A site made of exposed strands and their flanking loops poses a double problem: a binder has to cover greasy side chains while offering partners to the polar groups it takes away from water. The site here, on a DUF4811 domain-containing protein from Oenococcus oeni, mixed valine, isoleucine and phenylalanine with hydroxyl groups, charges and open backbone. All structures, and the effect of every substitution, were inferred by computational prediction rather than measured.

Target sequence: SQTLLIADTHYHWGTELKVISSKKTIYPLVNFPGSNHILVYQNINQGKEQKQIYVYKGSTQSHKSQTTYSNGITVKLLINQSQKNASRIKSVSQYRYTNKADQILFAGIINNHQIKKNTVSFVLPRNWFVISKTN

Starting nanobody sequence: QVQLQESGGGLVQAGGSLRLSCTYSGQGFSKYDMGWFRQAPGKERETVATISPRGDIRQYADAVKGRFTISRDNAKDTVYLEMNSLKPEDTAVYYCASIGFPSFPDLYINWGQGTQVTVSS

Folding the sequences together gives this model.
């Protein structure tokens, strides 16, 4: 069992990586001159760590903002993309055992089920810029 | 009062280089996003590049990516635009601007006077 723990913790034996993603179009909360759009962010101090809140709209018809808080996730900014609309892609990945025998064999090993990695990617066309709201 | 003063514009041959400087007078330079914008005759003013308050986020219009570099020196309250491999299409008045939210979500852009850049072939 000690050998199985080492194998699972270092190599994720008997598992495969499963990625679940969703993509949503986002819209600017604030207009920017020259037919350009902005993704607004704000720095937030959390103890000794600095985190970001990204602010945008989920629809052209709503006055309500939506946010993505960088705590506990990886945020990526993909700029100058060729797509027409800005989008937010939320991806969740985890290792899962590929068969029942491996699931039983690795039962009780803390690494055997849910190593979740949460990523949010903002995919921004060339007419979008990221501007802080600090002042 | 906050004032922005551009310098470094001029006439240059295609393929040449220029370095624009913009000095910010007033308080709070290090709190603002800064940007370079340009306006060619008969066209709307367009964004060229922006830089975050700490300088860690720099973004460029597609037409200038790889040729222009925005930077800032918060100790000197100055923002720069290094322009390389210039093309006649880069001919415009270039404006420095500070970007902020005096009353969120109201965006305010404080504009400089502008400096002419002319690229001849």
């Amino acid at each position: 069992s000690q050998t199985l723990l080492i194998a699972d913790t270092h190599y994720h034996w008997g598992t495969e990586l499963k990625v679940i993603s969703s993509k949503k179009t986002i819209y600017p909360l604030v207009n920017f001159p020259g037919s350009n759009h902005i993704l607004v962010y704000q720095n937030i101090n959390q103890g000794k760590e600095q985190k970001q809140i990204y602010v945008y709209k989920g629809s052209t018809q709503s006055h309500k903002s939506q946010t993505t808080y960088s705590n506990g996730i990886t945020v990526k900014l993909l700029i100058n993309q060729s797509q027409k609309n800005a989008s937010r892609i939320k991806s969740v990945s985890q290792y899962r055992y590929t068969n029942k025998a491996d699931q039983i064999l690795f039962a009780g090993i803390i690494n055997n089920h849910q190593i979740k990695k949460n990523t949010v990617s903002f995919v921004l066309p060339r007419n979008w810029f990221v501007i802080s709201k600090t002042n | 009062q906050v004032q922005l003063q551009e310098s470094g514009g001029g006439l240059v041959q295609a393929g040449g280089s220029l370095r624009l400087s913009c000095t910010y007078s007033g308080q709070g330079f290090s709190k603002y996003d800064m940007g370079w914008f340009r306006q060619a005759p008969g066209k709307e003013r367009e964004t060229v590049a922006t830089i975050s308050p700490r300088g860690d986020i720099r973004q460029y219009a597609d037409a200038v990516k790889g040729r222009f570099t925005i930077s800032r020196d918060n100790a000197k309250d100055t923002v720069y635009l290094e322009m390389n491999s210039l093309k006649p299409e880069d001919t415009a008045v270039y404006y420095c601007a500070s970007i902020g939210f005096p009353s969120f979500p109201d965006l305010y852009i404080n504009w400089g006077q502008g400096t002419q850049v002319t690229v001849s072939s």

Numbering is sequential along each chain, not an antibody scheme, and all substitutions were in the binder. At the start, its CDR3 lay against target L29, V30, F32, V40 and K133. Binder D33 in CDR1 hydrogen-bonded to target S132, and binder Q59 in CDR2 to the backbone of target V130.

In round 1, D33->I with F101->Y ranked far below the start. The aspartate had bonded to both the side chain and backbone of target S132, which an isoleucine side chain cannot do, and tyrosine added a hydroxyl to a ring that had lain against target V30, V40 and K133. No reliable complex was predicted, so neither substitution could be singled out.

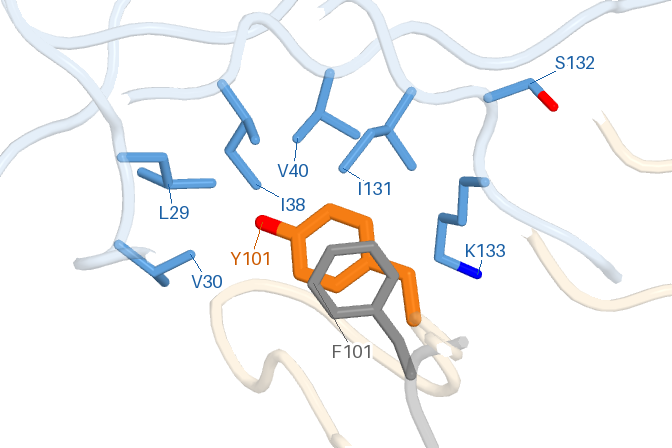
F101->Y near target V30, V40 and K133, with the old side chain gray, the new one orange and target residues blue. Dashes in these pictures mark polar contacts in a single prediction; the text follows the consensus of the predictions, so the two can differ.

Round 2 tried S52->T and P105->V, and the prediction stayed about level. Both positions only grazed the target before and after, and a new hydrogen bond from binder D56 to target Y41 brought no evident gain. The starting design was kept.

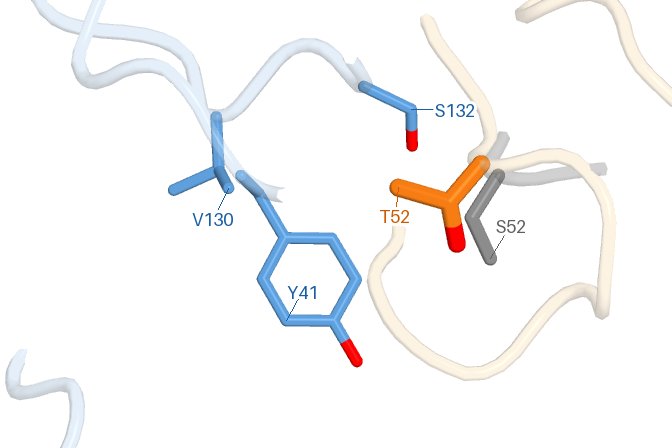
S52->T beside target Y41, V130 and S132.

Round 3 combined F104->L and L107->H in CDR3 and came out behind. The phenylalanine had rested on target L29 and K133, and the leucine on target V30 and F32. Neither replacement held a steady contact, suggesting that useful hydrophobic cover had been lost.

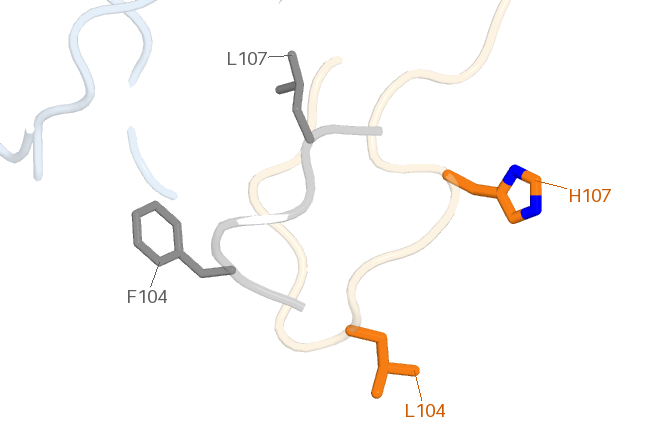
F104->L and L107->H, with the old binder superimposed on the new pose.

With D33->N and F101->H in round 4, predicted affinity was lower. Asparagine preserved the hydrogen bonds to target S132, while the histidine left target V30 and gained a backbone hydrogen bond to target T134. Binder R54 and I99 also lost their contacts with target Q50 and I131, respectively, so the cost may have been spread out.

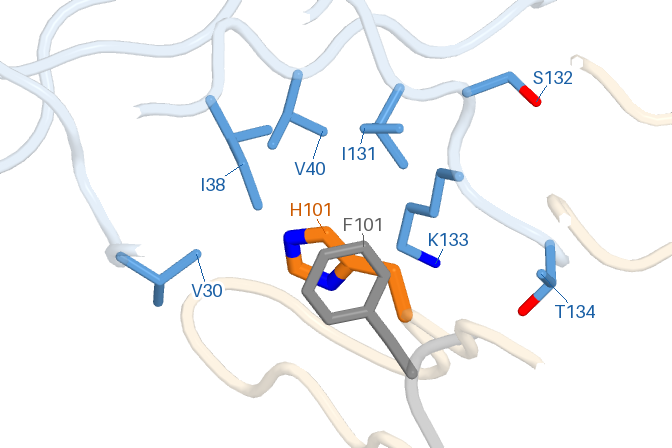
F101->H among target V30, V40, K133 and T134.

Round 5, Q59->E with L107->Y, scored far below the start and gave no dependable pose. Glutamine had lain against target I79, F129 and V130, and charged glutamate lacks its ability to donate a hydrogen bond to backbone. That loss, or a bulky tyrosine beside target V30 and F32, could have been responsible.

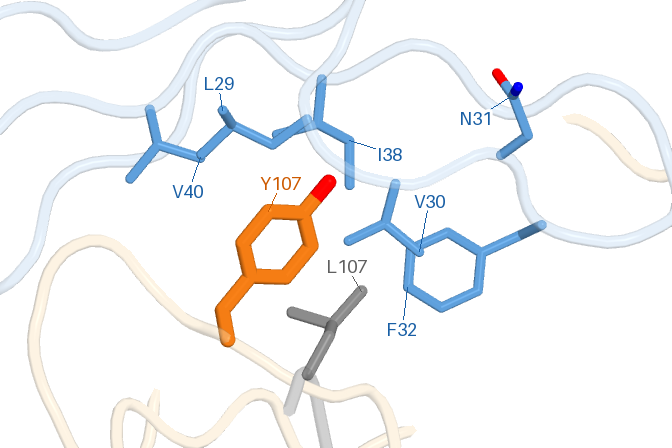
L107->Y near target V30, F32 and I38.

In round 6, D33->L and Q59->F fell far behind in the prediction. Both replaced hydrogen-bonding groups with hydrocarbon, plausibly leaving target S132 and the target V130 backbone without partners, although the complex was too uncertain to show this.

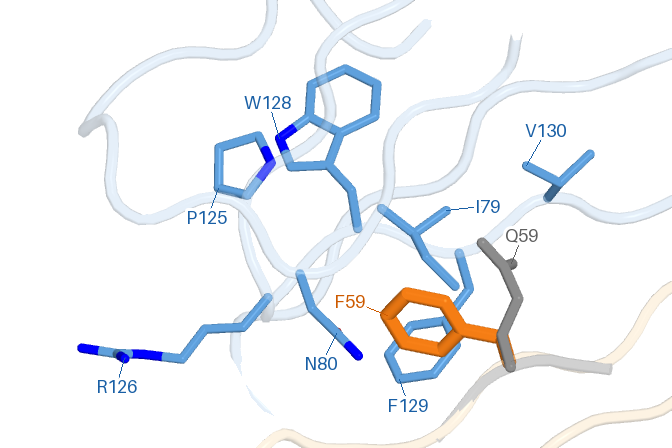
Q59->F near target I79, F129 and V130, with the variant overlaid on the earlier pose.

Round 7 paired T50->W with L107->I and ranked far lower, again without a trustworthy pose. The small CDR2 threonine had sat against target I131, where an indole may have had no room. Isoleucine also changed the shape presented to target V30 and F32.

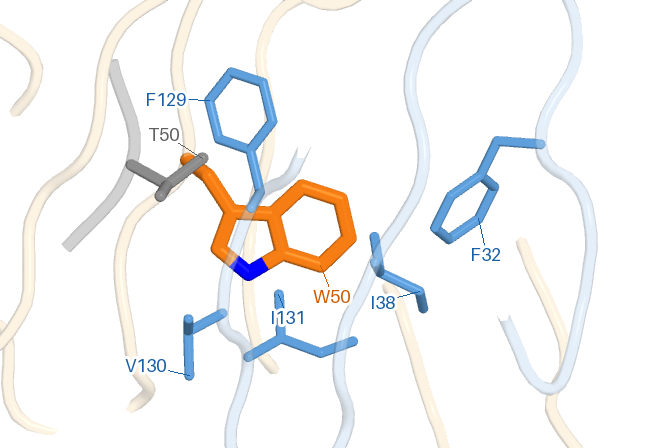
T50->W beside target F32, F129 and I131.

For G100->L with L107->Y in round 8, predicted affinity was far lower, and the binder could not be placed reliably. Glycine had made no lasting contact, though its flexibility may have served the loop. Both designs containing binder Y107 had now fared badly, which cast suspicion on the tyrosine without isolating it.

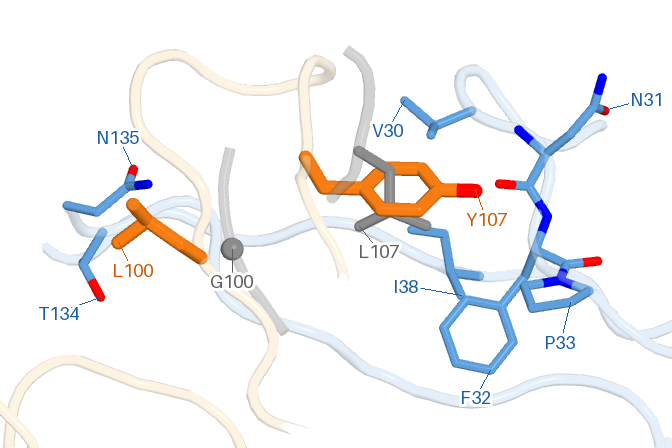
G100->L and L107->Y near target V30, F32 and T134, with the variant overlaid on the earlier pose.

Round 9 introduced R58->K and F101->L and scored below the start, which remained the best design so far. Position 58 lost only a glancing touch on target I79. Leucine kept target V40 and gained a backbone hydrogen bond to target T134, but gave up the ring's packing on target V30 and K133.

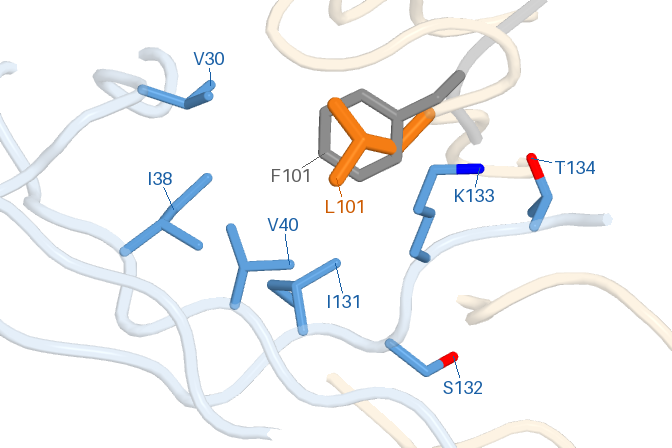
F101->L among target V30, V40, K133 and T134.

Round 10 introduced F101->V and P105->E and came out ahead, becoming the best design so far. Valine left target V30 but kept V40 and K133, and its backbone hydrogen-bonded to target T134, including a backbone-to-backbone bond not seen with histidine or leucine. Perhaps the short, branched side chain let the two main chains meet. The glutamate only skimmed the target, while binder F104 shifted from target L29 to Q42 and V55. Either substitution could have contributed, and both were carried forward.

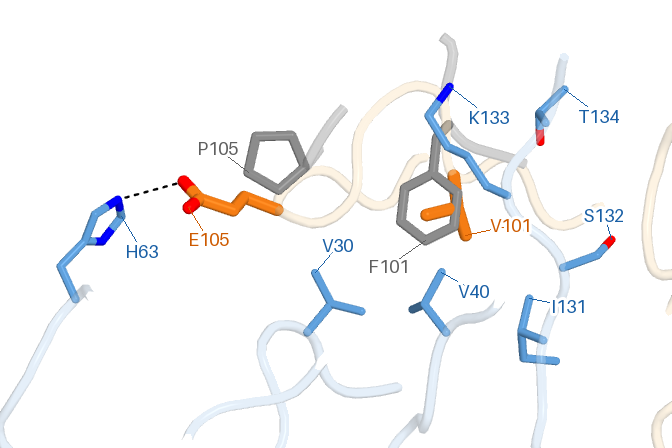
F101->V and P105->E with target V30, V40, H63, K133 and T134.

In round 11, D33->E and G100->V ranked about even with that design and were not kept. Glutamate reproduced the aspartate's hydrogen bonds to target S132. Valine added packing on target T134, but binder L107 lost target I38, and these changes may have offset each other.

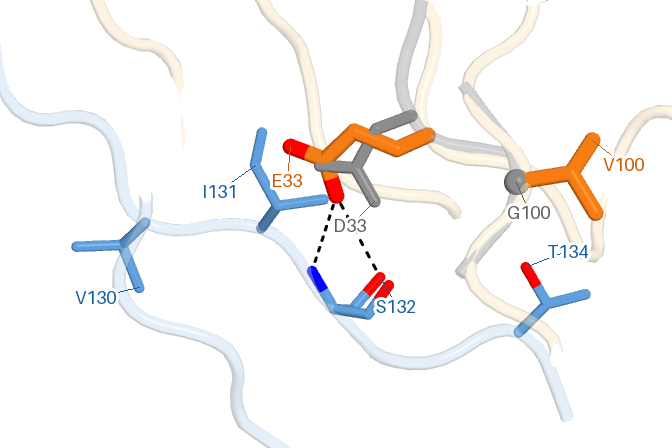
D33->E and G100->V beside target I131, S132 and T134.

Round 12, P53->S with V101->E, scored far below the best design so far. Serine barely reached target S132, on which proline had rested. Glutamate formed a salt bridge with target K133 but lost the valine's packing and its backbone bonds to target T134, and binder F104 slipped off target V40 and Q42. A complementary charge apparently could not make up for the lost fit.

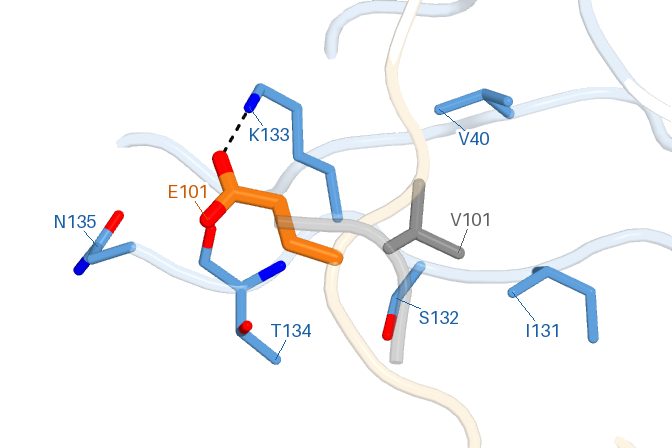
V101->E near target V40, K133 and T134.

With D33->W and I109->L in round 13, predicted affinity was higher, and both were adopted. Tryptophan gave up the bond to the target S132 backbone but still hydrogen-bonded to that residue, and it spread over target Y41, I131 and S132. An indole offers a broad face together with a donor group, which may have suited this mixed patch. Leucine touched target P33 where isoleucine had also reached F32, and its share in the result was unresolved.

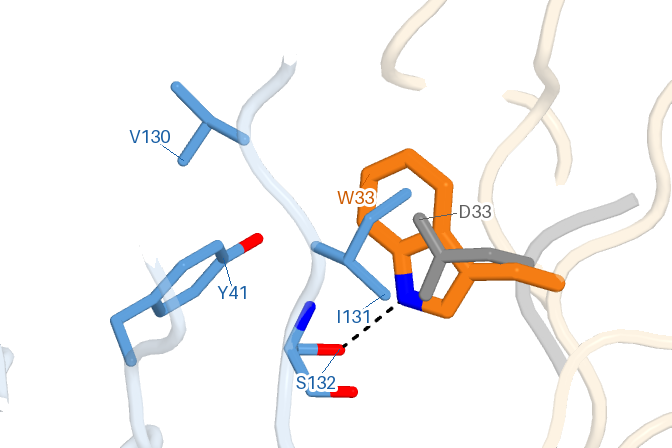
D33->W beside target Y41, I131 and S132.

Round 14 tested R58->P and Y108->K, ranked higher, and became the best design so far. Neither position held a steady contact with the target before or after, so the contacts did not explain the gain.

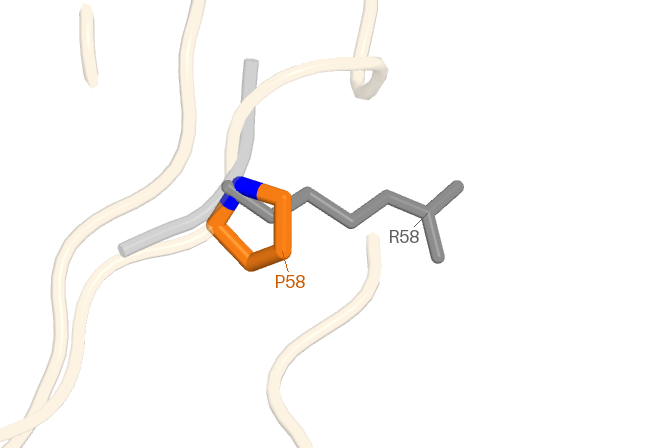
R58->P, with no target residue close enough to be drawn.

In round 15, Y32->T and W33->N came out behind that design. Threonine barely reached target T134, which the tyrosine had covered. Asparagine still met target I131 and S132, now bonding to the serine's backbone, but binder F104, L107 and W111 each lost some packing. Despite gains elsewhere, removing both CDR1 rings seemed to loosen the fit.

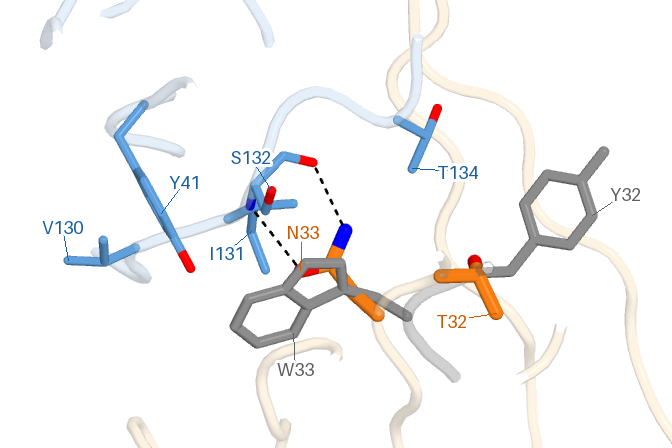
Y32->T and W33->N near target I131, S132 and T134.

Round 16 tried Y32->N and W33->L and ranked far below the best design so far. Position 32 again lost most of its hold on target T134, and leucine touched target I131 with no bond to S132. That missing bond might explain the steeper fall than in round 15, though both positions differed.

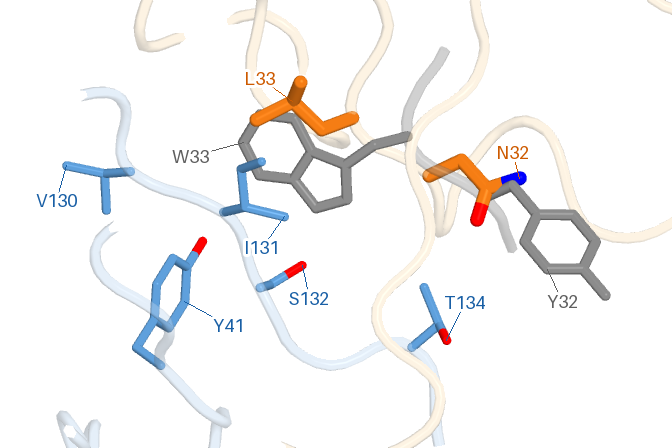
Y32->N and W33->L near target I131, S132 and T134.

The overall best was the round 14 design, which carried D33->W, R58->P, F101->V, P105->E, Y108->K and I109->L. It ranked far above the start, with a confidently predicted interface.

Final sequence: QVQLQESGGGLVQAGGSLRLSCTYSGQGFSKYWMGWFRQAPGKERETVATISPRGDIPQYADAVKGRFTISRDNAKDTVYLEMNSLKPEDTAVYYCASIGVPSFEDLKLNWGQGTQVTVSS

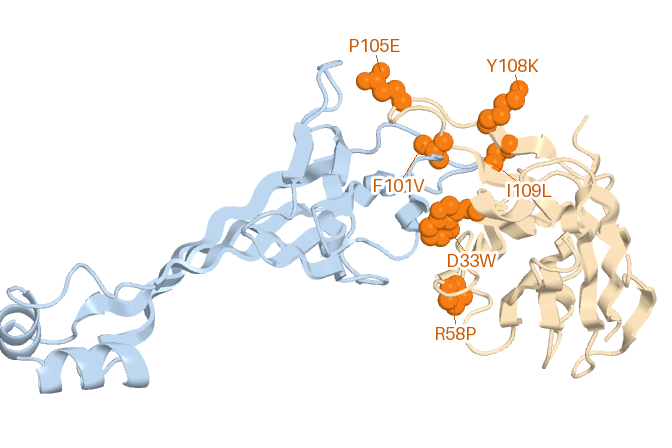
The whole final complex, with the target pale blue, the binder pale orange and the side chains that differ from the start as orange spheres.

Taken together, the predictions favored hydrophobic cover anchored by hydrogen bonds along target V130 to T134. Binder position 33 did best with a large ring that could still bond to target S132, and position 101 with a compact valine whose backbone paired with target T134. Binder Y32 covered that same threonine, Q59 offered an amide to the target V130 backbone, and D62 formed a salt bridge with target R126. Binder F104 supplied a ring for the patch around target V40 and V55, while binder F37, I99, L107 and L109 gathered around target F32.

Because substitutions came in pairs, the warnings are tentative. The predictions disfavored binders with a purely aliphatic residue at 33, a larger or charged residue in place of V101, a ring at 50 or 107, or the loss of Y32, Q59 or F104. They leaned toward side chains that fitted closely while leaving the target's polar groups with partners.